Target: 2-iminobutanoate/2-iminopropanoate deaminase, whose sequence is MKLIYTDQAPAAVGPYSQAVQLSNGFLYISGQLGFDPKTMVLGTDIQTQASQVLANINAILIAANYNKNNVVKTTILLKDINDFSVVNEVYETFFGLHKPARSTFAVKDLPKAGLVEIEIIAFK

Starting nanobody, numbered sequentially from its first residue: QVQLQESGGGLVQPGGSLRLSCAASGSDFSKYMIGWYRQPPGKQREWVATITSRGNIRYADSVKGRFAISRDNAKNTVYLQMNDLKPEDTAVYYCNALYGIPHSWGQGTQVTVSS

Structure prediction before any mutation:
Amino acid sequence: MKLIYTDQAPAAVGPYSQAVQLSNGFLYISGQLGFDPKTMVLGTDIQTQASQVLANINAILIAANYNKNNVVKTTILLKDINDFSVVNEVYETFFGLHKPARSTFAVKDLPKAGLVEIEIIAFK
Amino acid sequence: QVQLQESGGGLVQPGGSLRLSCAASGSDFSKYMIGWYRQPPGKQREWVATITSRGNIRYADSVKGRFAISRDNAKNTVYLQMNDLKPEDTAVYYCNALYGIPHSWGQGTQVTVSS
Repeated sequence: MKLIYTDQAPAAVGPYSQAVQLSNGFLYISGQLGFDPKTMVLGTDIQTQASQVLANINAILIAANYNKNNVVKTTILLKDINDFSVVNEVYETFFGLHKPARSTFAVKDLPKAGLVEIEIIAFK
Repeated sequence: QVQLQESGGGLVQPGGSLRLSCAASGSDFSKYMIGWYRQPPGKQREWVATITSRGNIRYADSVKGRFAISRDNAKNTVYLQMNDLKPEDTAVYYCNALYGIPHSWGQGTQVTVSS
């Protein structure tokens, strides 16, 4: 089991790793919020946060020698279900023709007043 | 890379209206999600409204019912119709385009609402 770290994504600020890589080829990436990894500031709007979430995930994939086409499952957590259409468009642009399995649902609150959080599972 | 230019700002009395334009050049504008943002004097930039490439729209609570965002892909332009303007709407207004990677901010257009 290998713990993955990169300074190109927000540092883990609690008892978790950015990602855990298993010897069987699975990679589990912790749910990412839309923090800028340098400033640790959240964007003011859903499209900016969603874009940053996916950029953070991509940085972690790269650090583990994976890419977005290795993603097999995504889970999207929303503060407000009405933001789904905006998040979905950002998500579609990120993944292009790749279509991982997906769950999407609204939650009561996200950490640090985030608007969106995405976790992923990858395999290669 | 898309380049954006904001226009249509000015001085207006409370209760008045303005229409801002965000004109794009350099790329196929129709694929971009466009956001309007504003920076009030002495405050951080805040989000105002968004229109997706498919035409889905979201507004900040502070402007719902008063502002309307629209797009004209034939003219590569997004509009922000601002009605019932209030002094707290005074700010520099910016548009920003999102398609996967880093946005550039323009110079903005000043809107001043005062009697």

Every structure and every binding effect described here was calculated by a model; none was measured in a laboratory.

## Trial 1: serine 53 to asparagine

Our model suggests that changing serine 53 to asparagine strongly hinders recognition of the target. Ser53 sits in the binder's CDR2 and holds the target's Glu89 twice, through its backbone and through its side chain. With Asn53 the model cannot settle on a binding arrangement, so there are no new contacts to read. Asparagine is also polar and able to hydrogen-bond, so the contacts alone do not explain so large a predicted loss. The starting design remains the baseline.

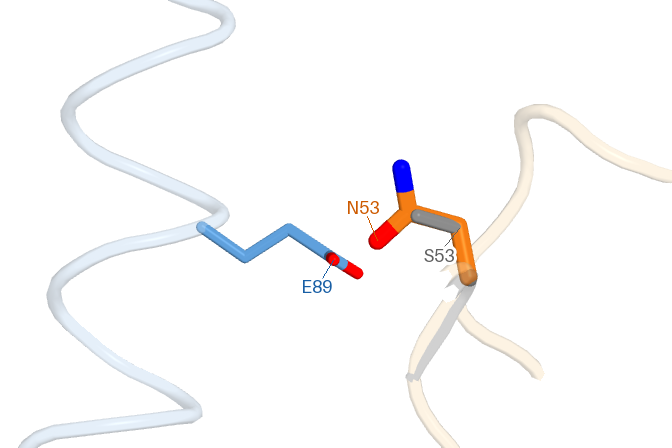
Serine 53 to asparagine, laid onto the earlier design's pose, with the old side chain in gray, the new one in orange and the target's Glu89 in blue. The close-ups each come from a single predicted structure, whose polar contacts are dashed; a bond that most other predictions lack is treated as absent in the text.

## Trial 2: glycine 35 to aspartate, arginine 54 to histidine

Introducing aspartate at glycine 35 and histidine at arginine 54 will, by prediction, sharply lower binding to the target. Gly35, in CDR1, only grazes the target's Gln47. Arg54, in CDR2, does more: its backbone hydrogen-bonds to the target's Glu89 and its side chain forms a salt bridge with Glu92. No reliable placement emerges for either new residue. Histidine is mostly uncharged at neutral pH, so a weaker partner for Glu92 may contribute, but the two changes cannot be separated. The baseline stands.

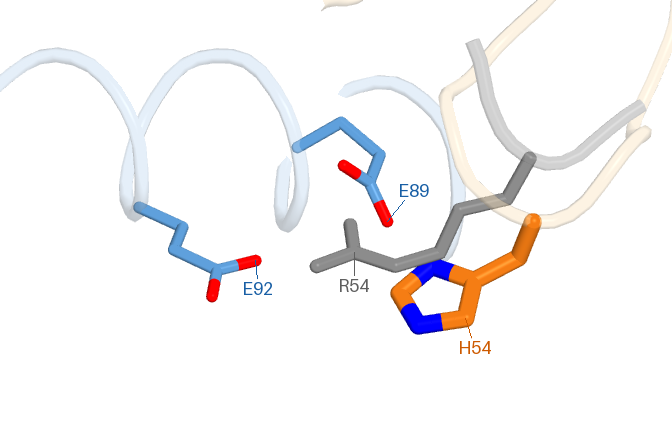
Arginine 54 to histidine, near the target's Glu89 and Glu92.

## Trial 3: serine 53 to lysine, asparagine 56 to histidine

With the starting design as the baseline, serine 53 to lysine plus asparagine 56 to histidine is predicted to keep affinity for the target about level. Lys53 retains the backbone hydrogen bond to the target's Glu89, lies against that residue, and adds a salt bridge with Glu92. His56 rests on the target's Ser85, as Asn56 did. Elsewhere, the binder's Met33 loses its contact with Glu89. The new charge pairing probably offsets what serine's side chain gave up. The pair is not carried forward.

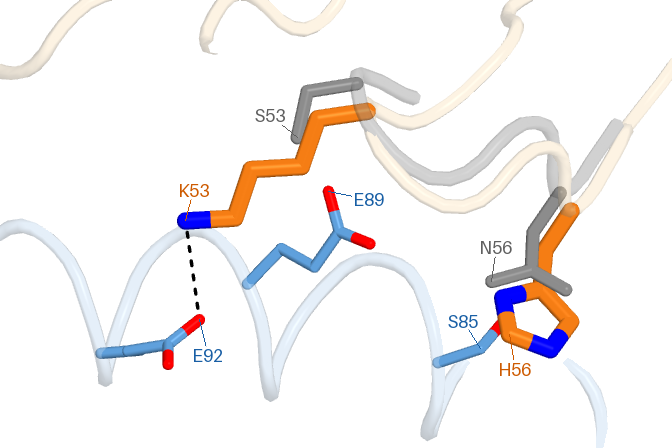
Serine 53 to lysine and asparagine 56 to histidine, with the target's Ser85, Glu89 and Glu92.

## Trial 4: arginine 58 to lysine

Our model suggests that changing arginine 58 to lysine hinders recognition of the target. Arg58, in CDR2, forms salt bridges with the target's Asp80 and Asp83 and lies against Asn82. Lys58 keeps both salt bridges but rests on Asp83 instead of Asn82. Positive charge alone therefore seems insufficient here; arginine's broader charged group may suit this acidic patch better than lysine's single amine. The baseline keeps Arg58.

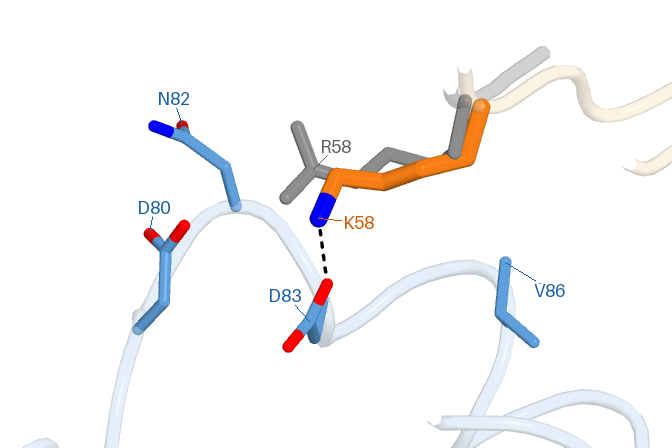
Arginine 58 to lysine, with the target's Asp80, Asn82, Asp83 and Val86.

## Trial 5: arginine 54 to asparagine, arginine 58 to asparagine

Introducing asparagine at both arginine 54 and arginine 58 will, according to the model, greatly lower binding to the target. In the baseline, Arg54 pairs with the target's Glu92, while Arg58 pairs with Asp80 and Asp83. Asparagine has no charge with which to replace any of these salt bridges, and the model no longer finds a dependable pose. Losing two positive charges opposite an acidic surface is a likely cause, though the share due to each is unknown. Both arginines stay.

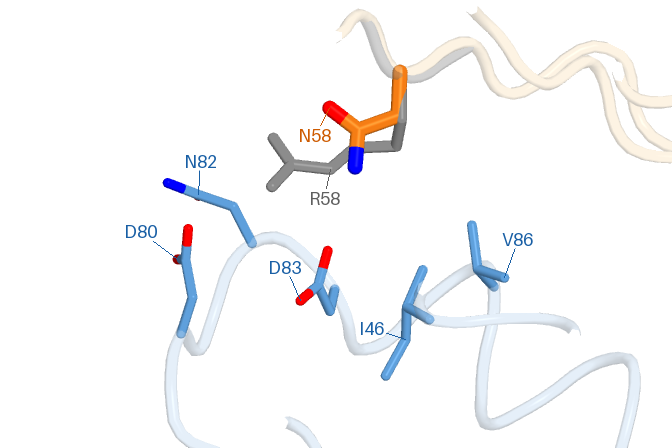
Arginine 58 to asparagine, laid onto the earlier design's pose, with the target's Ile46, Asp80, Asn82, Asp83 and Val86.

## Trial 6: serine 53 to aspartate, tyrosine 99 to arginine

With the starting design still the baseline, serine 53 to aspartate plus tyrosine 99 to arginine is predicted to lower affinity for the target by a wide margin. Ser53 hydrogen-bonds to the target's Glu89; Tyr99, in CDR3, lies against the target's Thr93. Neither replacement gains a trustworthy position. Aspartate would bring negative charge towards Glu89, so repulsion is a plausible factor, but the arginine change may matter as much. The pair is dropped.

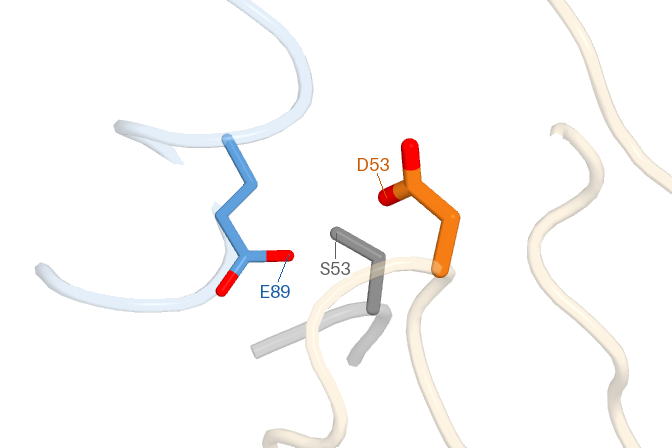
Serine 53 to aspartate, near the target's Glu89.

## Trial 7: methionine 33 to tryptophan, arginine 54 to asparagine

Our model suggests that methionine 33 to tryptophan together with arginine 54 to asparagine severely hinders recognition of the target. Met33, in CDR1, touches the target's Gln47, Val86 and Glu89, while Arg54 holds Glu89 and Glu92. The altered binder has no well-defined predicted placement. Asparagine removes the charge that pairs with Glu92, and tryptophan is much bulkier than methionine; either could contribute. The baseline is unchanged.

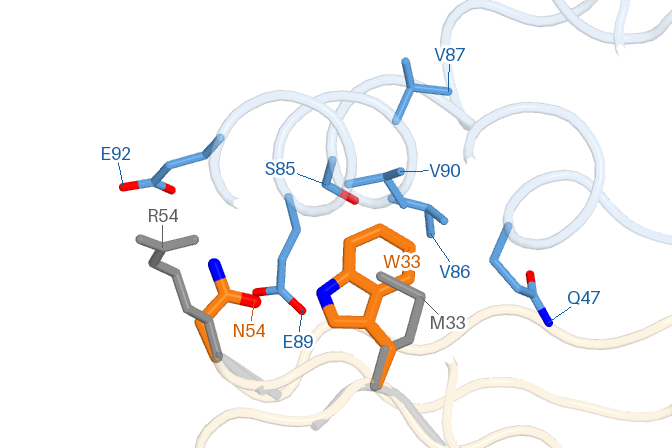
Methionine 33 to tryptophan and arginine 54 to asparagine, laid onto the earlier design's pose, with the target's Gln47, Ser85, Val86, Val87, Glu89, Val90 and Glu92.

## Trial 8: asparagine 56 to phenylalanine

Introducing phenylalanine at asparagine 56 will, the model predicts, raise binding to the target. This CDR2 residue touches the target's Ser85 before and after the change, so the list of contacts hardly differs. Phenylalanine offers a larger, nonpolar surface, which may cover the area around Ser85 more fully than asparagine's small polar side chain. Phe56 is carried forward, and the design containing it becomes the baseline.

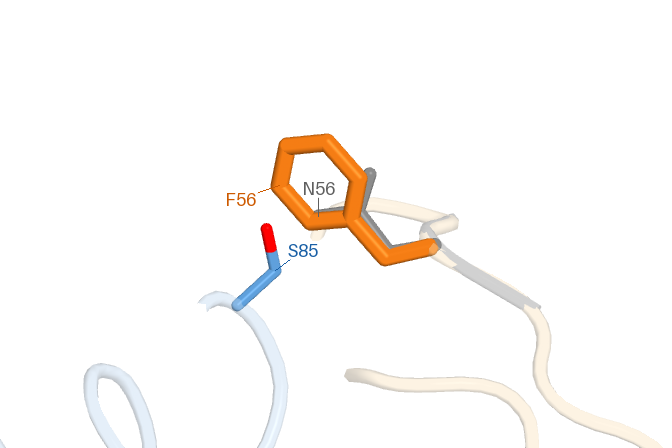
Asparagine 56 to phenylalanine, beside the target's Ser85.

## Trial 9: arginine 54 to asparagine, phenylalanine 56 to serine

With the Phe56 design as the baseline, arginine 54 to asparagine plus phenylalanine 56 to serine is predicted to lower affinity for the target drastically. Arg54 supplies the salt bridge with the target's Glu92, and Phe56 covers Ser85. Once both are replaced, the modelled complex loses its definition. The pair removes a charge and an aromatic surface together, which fits the predicted loss without showing which matters more. Arg54 and Phe56 are retained.

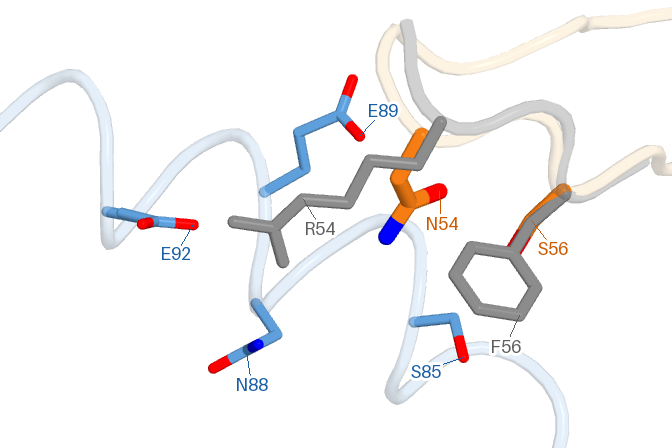
Arginine 54 to asparagine and phenylalanine 56 to serine, laid onto the earlier design's pose, with the target's Ser85, Asn88, Glu89 and Glu92.

## Trial 10: tyrosine 99 to serine, histidine 103 to alanine

Our model suggests that tyrosine 99 to serine combined with histidine 103 to alanine hinders recognition of the target. Both residues lie in CDR3. Tyr99 rests on the target's Thr93, whereas Ser99 makes only slight contact with Glu89 and Thr93. His103 lightly meets Thr48 and Ser51; Ala103 has no lasting contact. Elsewhere, the binder's Met33 loses Val90 and its Thr52 loses Glu89. Smaller side chains probably leave less surface engaged, but the two effects remain entangled. The baseline stays put.

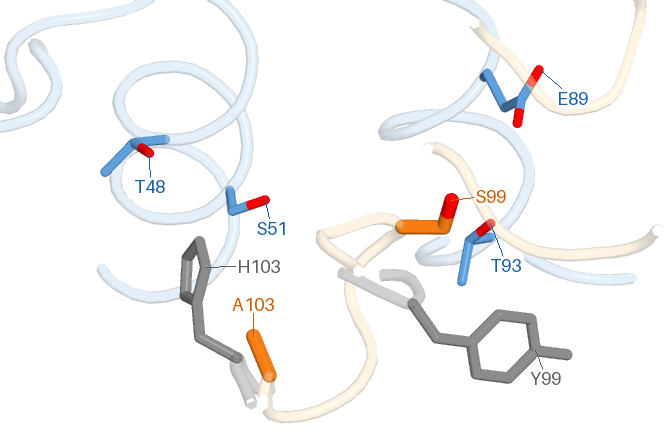
Tyrosine 99 to serine and histidine 103 to alanine, with the target's Thr48, Ser51, Glu89 and Thr93.

## Trial 11: serine 53 to glycine, arginine 54 to glutamine

Introducing glycine at serine 53 and glutamine at arginine 54 will, by the model's estimate, lower binding to the target greatly. Ser53 has a side-chain hydrogen bond to the target's Glu89, which glycine cannot make. Arg54 has a salt bridge with Glu92, which uncharged glutamine cannot replace. No firm pose is predicted for the altered pair. These missing interactions plausibly act together, and their separate costs are unknown. Neither change is kept.

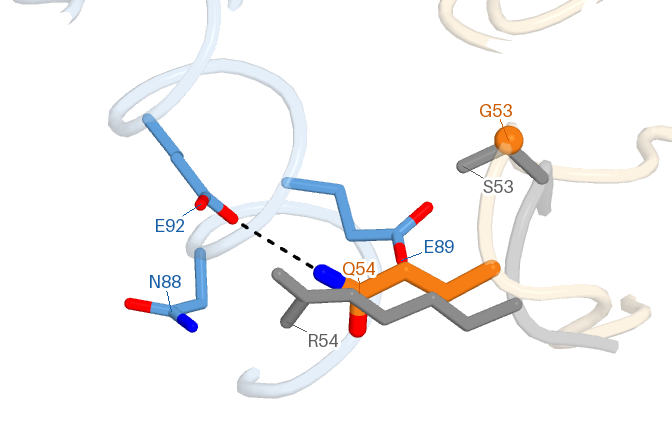
Serine 53 to glycine and arginine 54 to glutamine, with the target's Asn88, Glu89 and Glu92.

## Trial 12: tyrosine 32 to lysine, proline 102 to valine

Against the Phe56 baseline, tyrosine 32 to lysine plus proline 102 to valine is predicted to raise affinity for the target. Tyr32, in CDR1, has no lasting contact; Lys32 lightly touches the target's Glu89, an opposite charge. Position 102, in CDR3, stays clear of the target either way. Nearby, the binder's Arg58 gains a hydrogen bond to the backbone of Asn82, Leu98 reaches Ser51, and Gly100's backbone bonds to Thr93. Thr52 and the backbone of Arg54 each lose a hydrogen bond to Glu89. The changes may act partly by resettling these neighbors, but credit cannot be divided. Both join Phe56 in the new baseline.

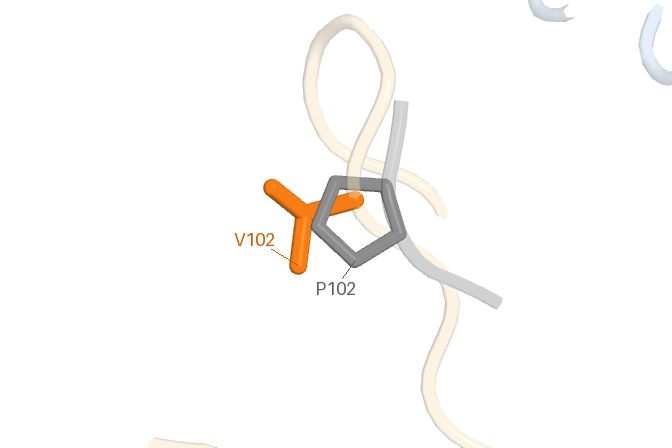
Proline 102 to valine, with no target residue close enough to be drawn.

## Trial 13: methionine 33 to lysine

Our model suggests that changing methionine 33 to lysine profoundly hinders recognition of the target. Met33 touches the target's Gln47, Val86, Glu89 and Val90. Lys33 instead forms a salt bridge with Asp45, a hydrogen bond to Thr48 and a contact with Gln47. The whole pose shifts, and the binder's Tyr37 loses its contacts with Asp45 and Gln47. A charged side chain is probably a poor substitute for methionine beside the two valines, despite its new polar partners. Met33 remains in the baseline.

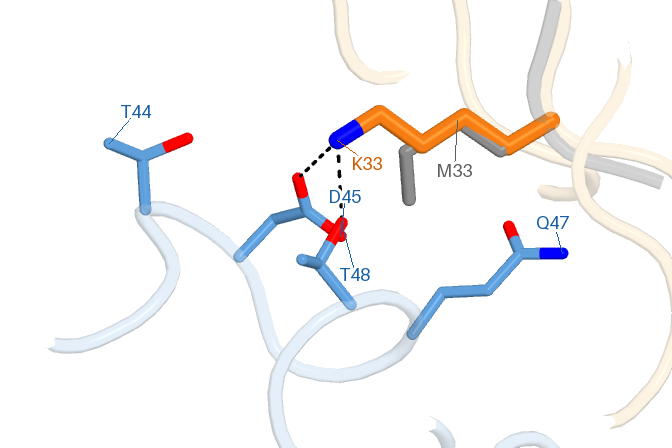
Methionine 33 to lysine, with the old binder laid onto the new pose and the target's Thr44, Asp45, Gln47 and Thr48.

## Trial 14: phenylalanine 56 to tyrosine

Introducing tyrosine at phenylalanine 56 will, the model expects, leave binding to the target essentially intact. Both side chains lie against the target's Ser85. Tyr56 also touches Val86 and hydrogen-bonds to the backbone of Asn82. The shared aromatic ring may explain why the two are close in prediction; the extra hydrogen bond brings no clear computed advantage. Phe56 stays in the baseline.

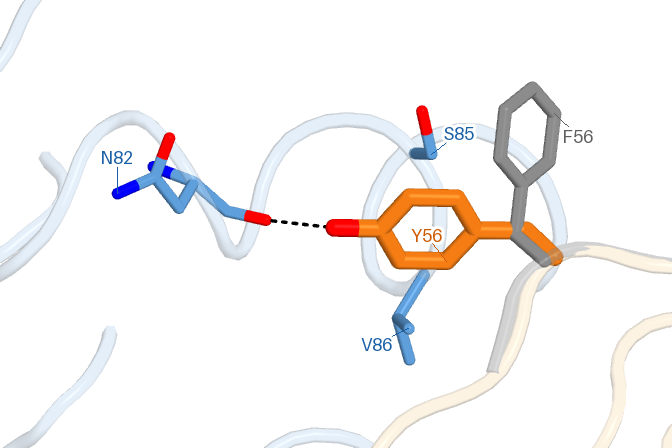
Phenylalanine 56 to tyrosine, with the target's Asn82, Ser85 and Val86.

## Trial 15: tyrosine 99 to asparagine

With the current design as the baseline, tyrosine 99 to asparagine is predicted to lower affinity for the target. Tyr99 rests on the target's Thr93, but Asn99 meets it only faintly. The binder's Ile101 gains contact with Ser51, while Arg54 loses its salt bridge with Glu89, Arg58 its hydrogen bond to Asn82's backbone, and Gly100 its backbone hydrogen bond to Thr93. Asparagine's smaller, non-aromatic side chain probably covers Thr93 less well. Tyr99 is retained.

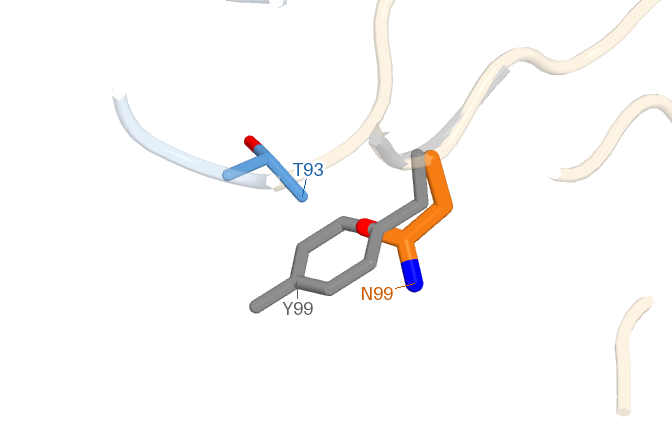
Tyrosine 99 to asparagine, beside the target's Thr93.

## Trial 16: arginine 58 to lysine, leucine 98 to arginine

Our model suggests that arginine 58 to lysine together with leucine 98 to arginine has little effect on recognition of the target. Lys58 keeps the salt bridge with the target's Asp83 but loses Asn82. Arg98, in CDR3, still lies against Gln47 and Ser51 and adds hydrogen bonds to Thr48 and Ser51. Ile101 also gains Ser51, while Gly100's backbone loses Thr93 and His103 loses Ser51. New polar contacts may balance those lost, though the pair cannot show each change's effect. The baseline is left as it was.

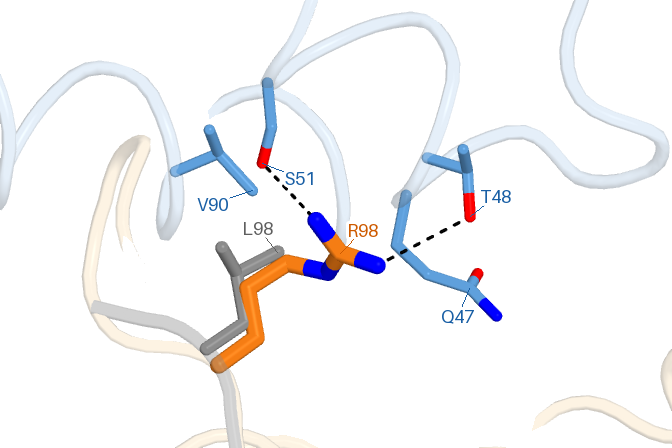
Leucine 98 to arginine, with the target's Gln47, Thr48, Ser51 and Val90.

## The resulting design

The best design overall combines phenylalanine 56, lysine 32 and valine 102, and is predicted to bind far better than the starting nanobody: QVQLQESGGGLVQPGGSLRLSCAASGSDFSKKMIGWYRQPPGKQREWVATITSRGFIRYADSVKGRFAISRDNAKNTVYLQMNDLKPEDTAVYYCNALYGIVHSWGQGTQVTVSS

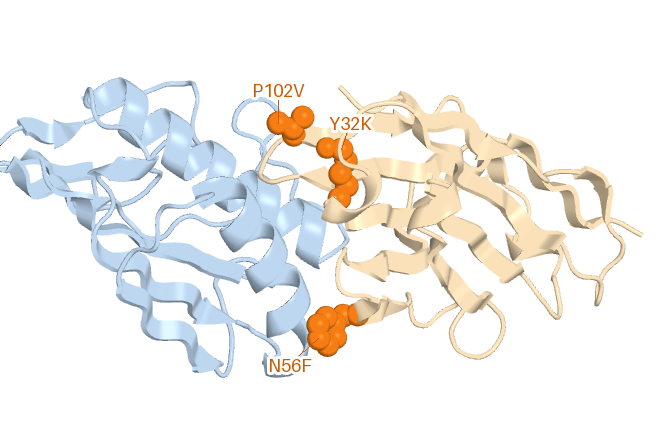
The whole final complex, with the target in pale blue, the binder in pale orange and the side chains that differ from the start as orange spheres.

## What this target wants from a binder

The predictions favor positive charge facing the target's acidic residues. Arg54 reaches Glu89 and Glu92, and every trial that replaces it with an uncharged or mostly uncharged residue is predicted to fare far worse, though always alongside another change. Arg58 serves Asp83 and Asn82; lysine alone is predicted to be weaker there, yet is tolerated when Leu98 becomes arginine.

At position 53, serine suits Glu89. Asparagine alone is best avoided; lysine is tolerated alongside histidine 56, while aspartate and glycine appear only in pairs predicted to do badly. At position 56, an aromatic ring over Ser85 is favored, with phenylalanine and tyrosine nearly equal.

Met33 should stay uncharged and flexible beside Val86 and Val90, since lysine is predicted to displace the whole pose. Tyr99 should keep its broad aromatic surface against Thr93, because asparagine alone is predicted to weaken binding. Lysine 32 and valine 102 are favored as a pair, with their individual contributions unresolved.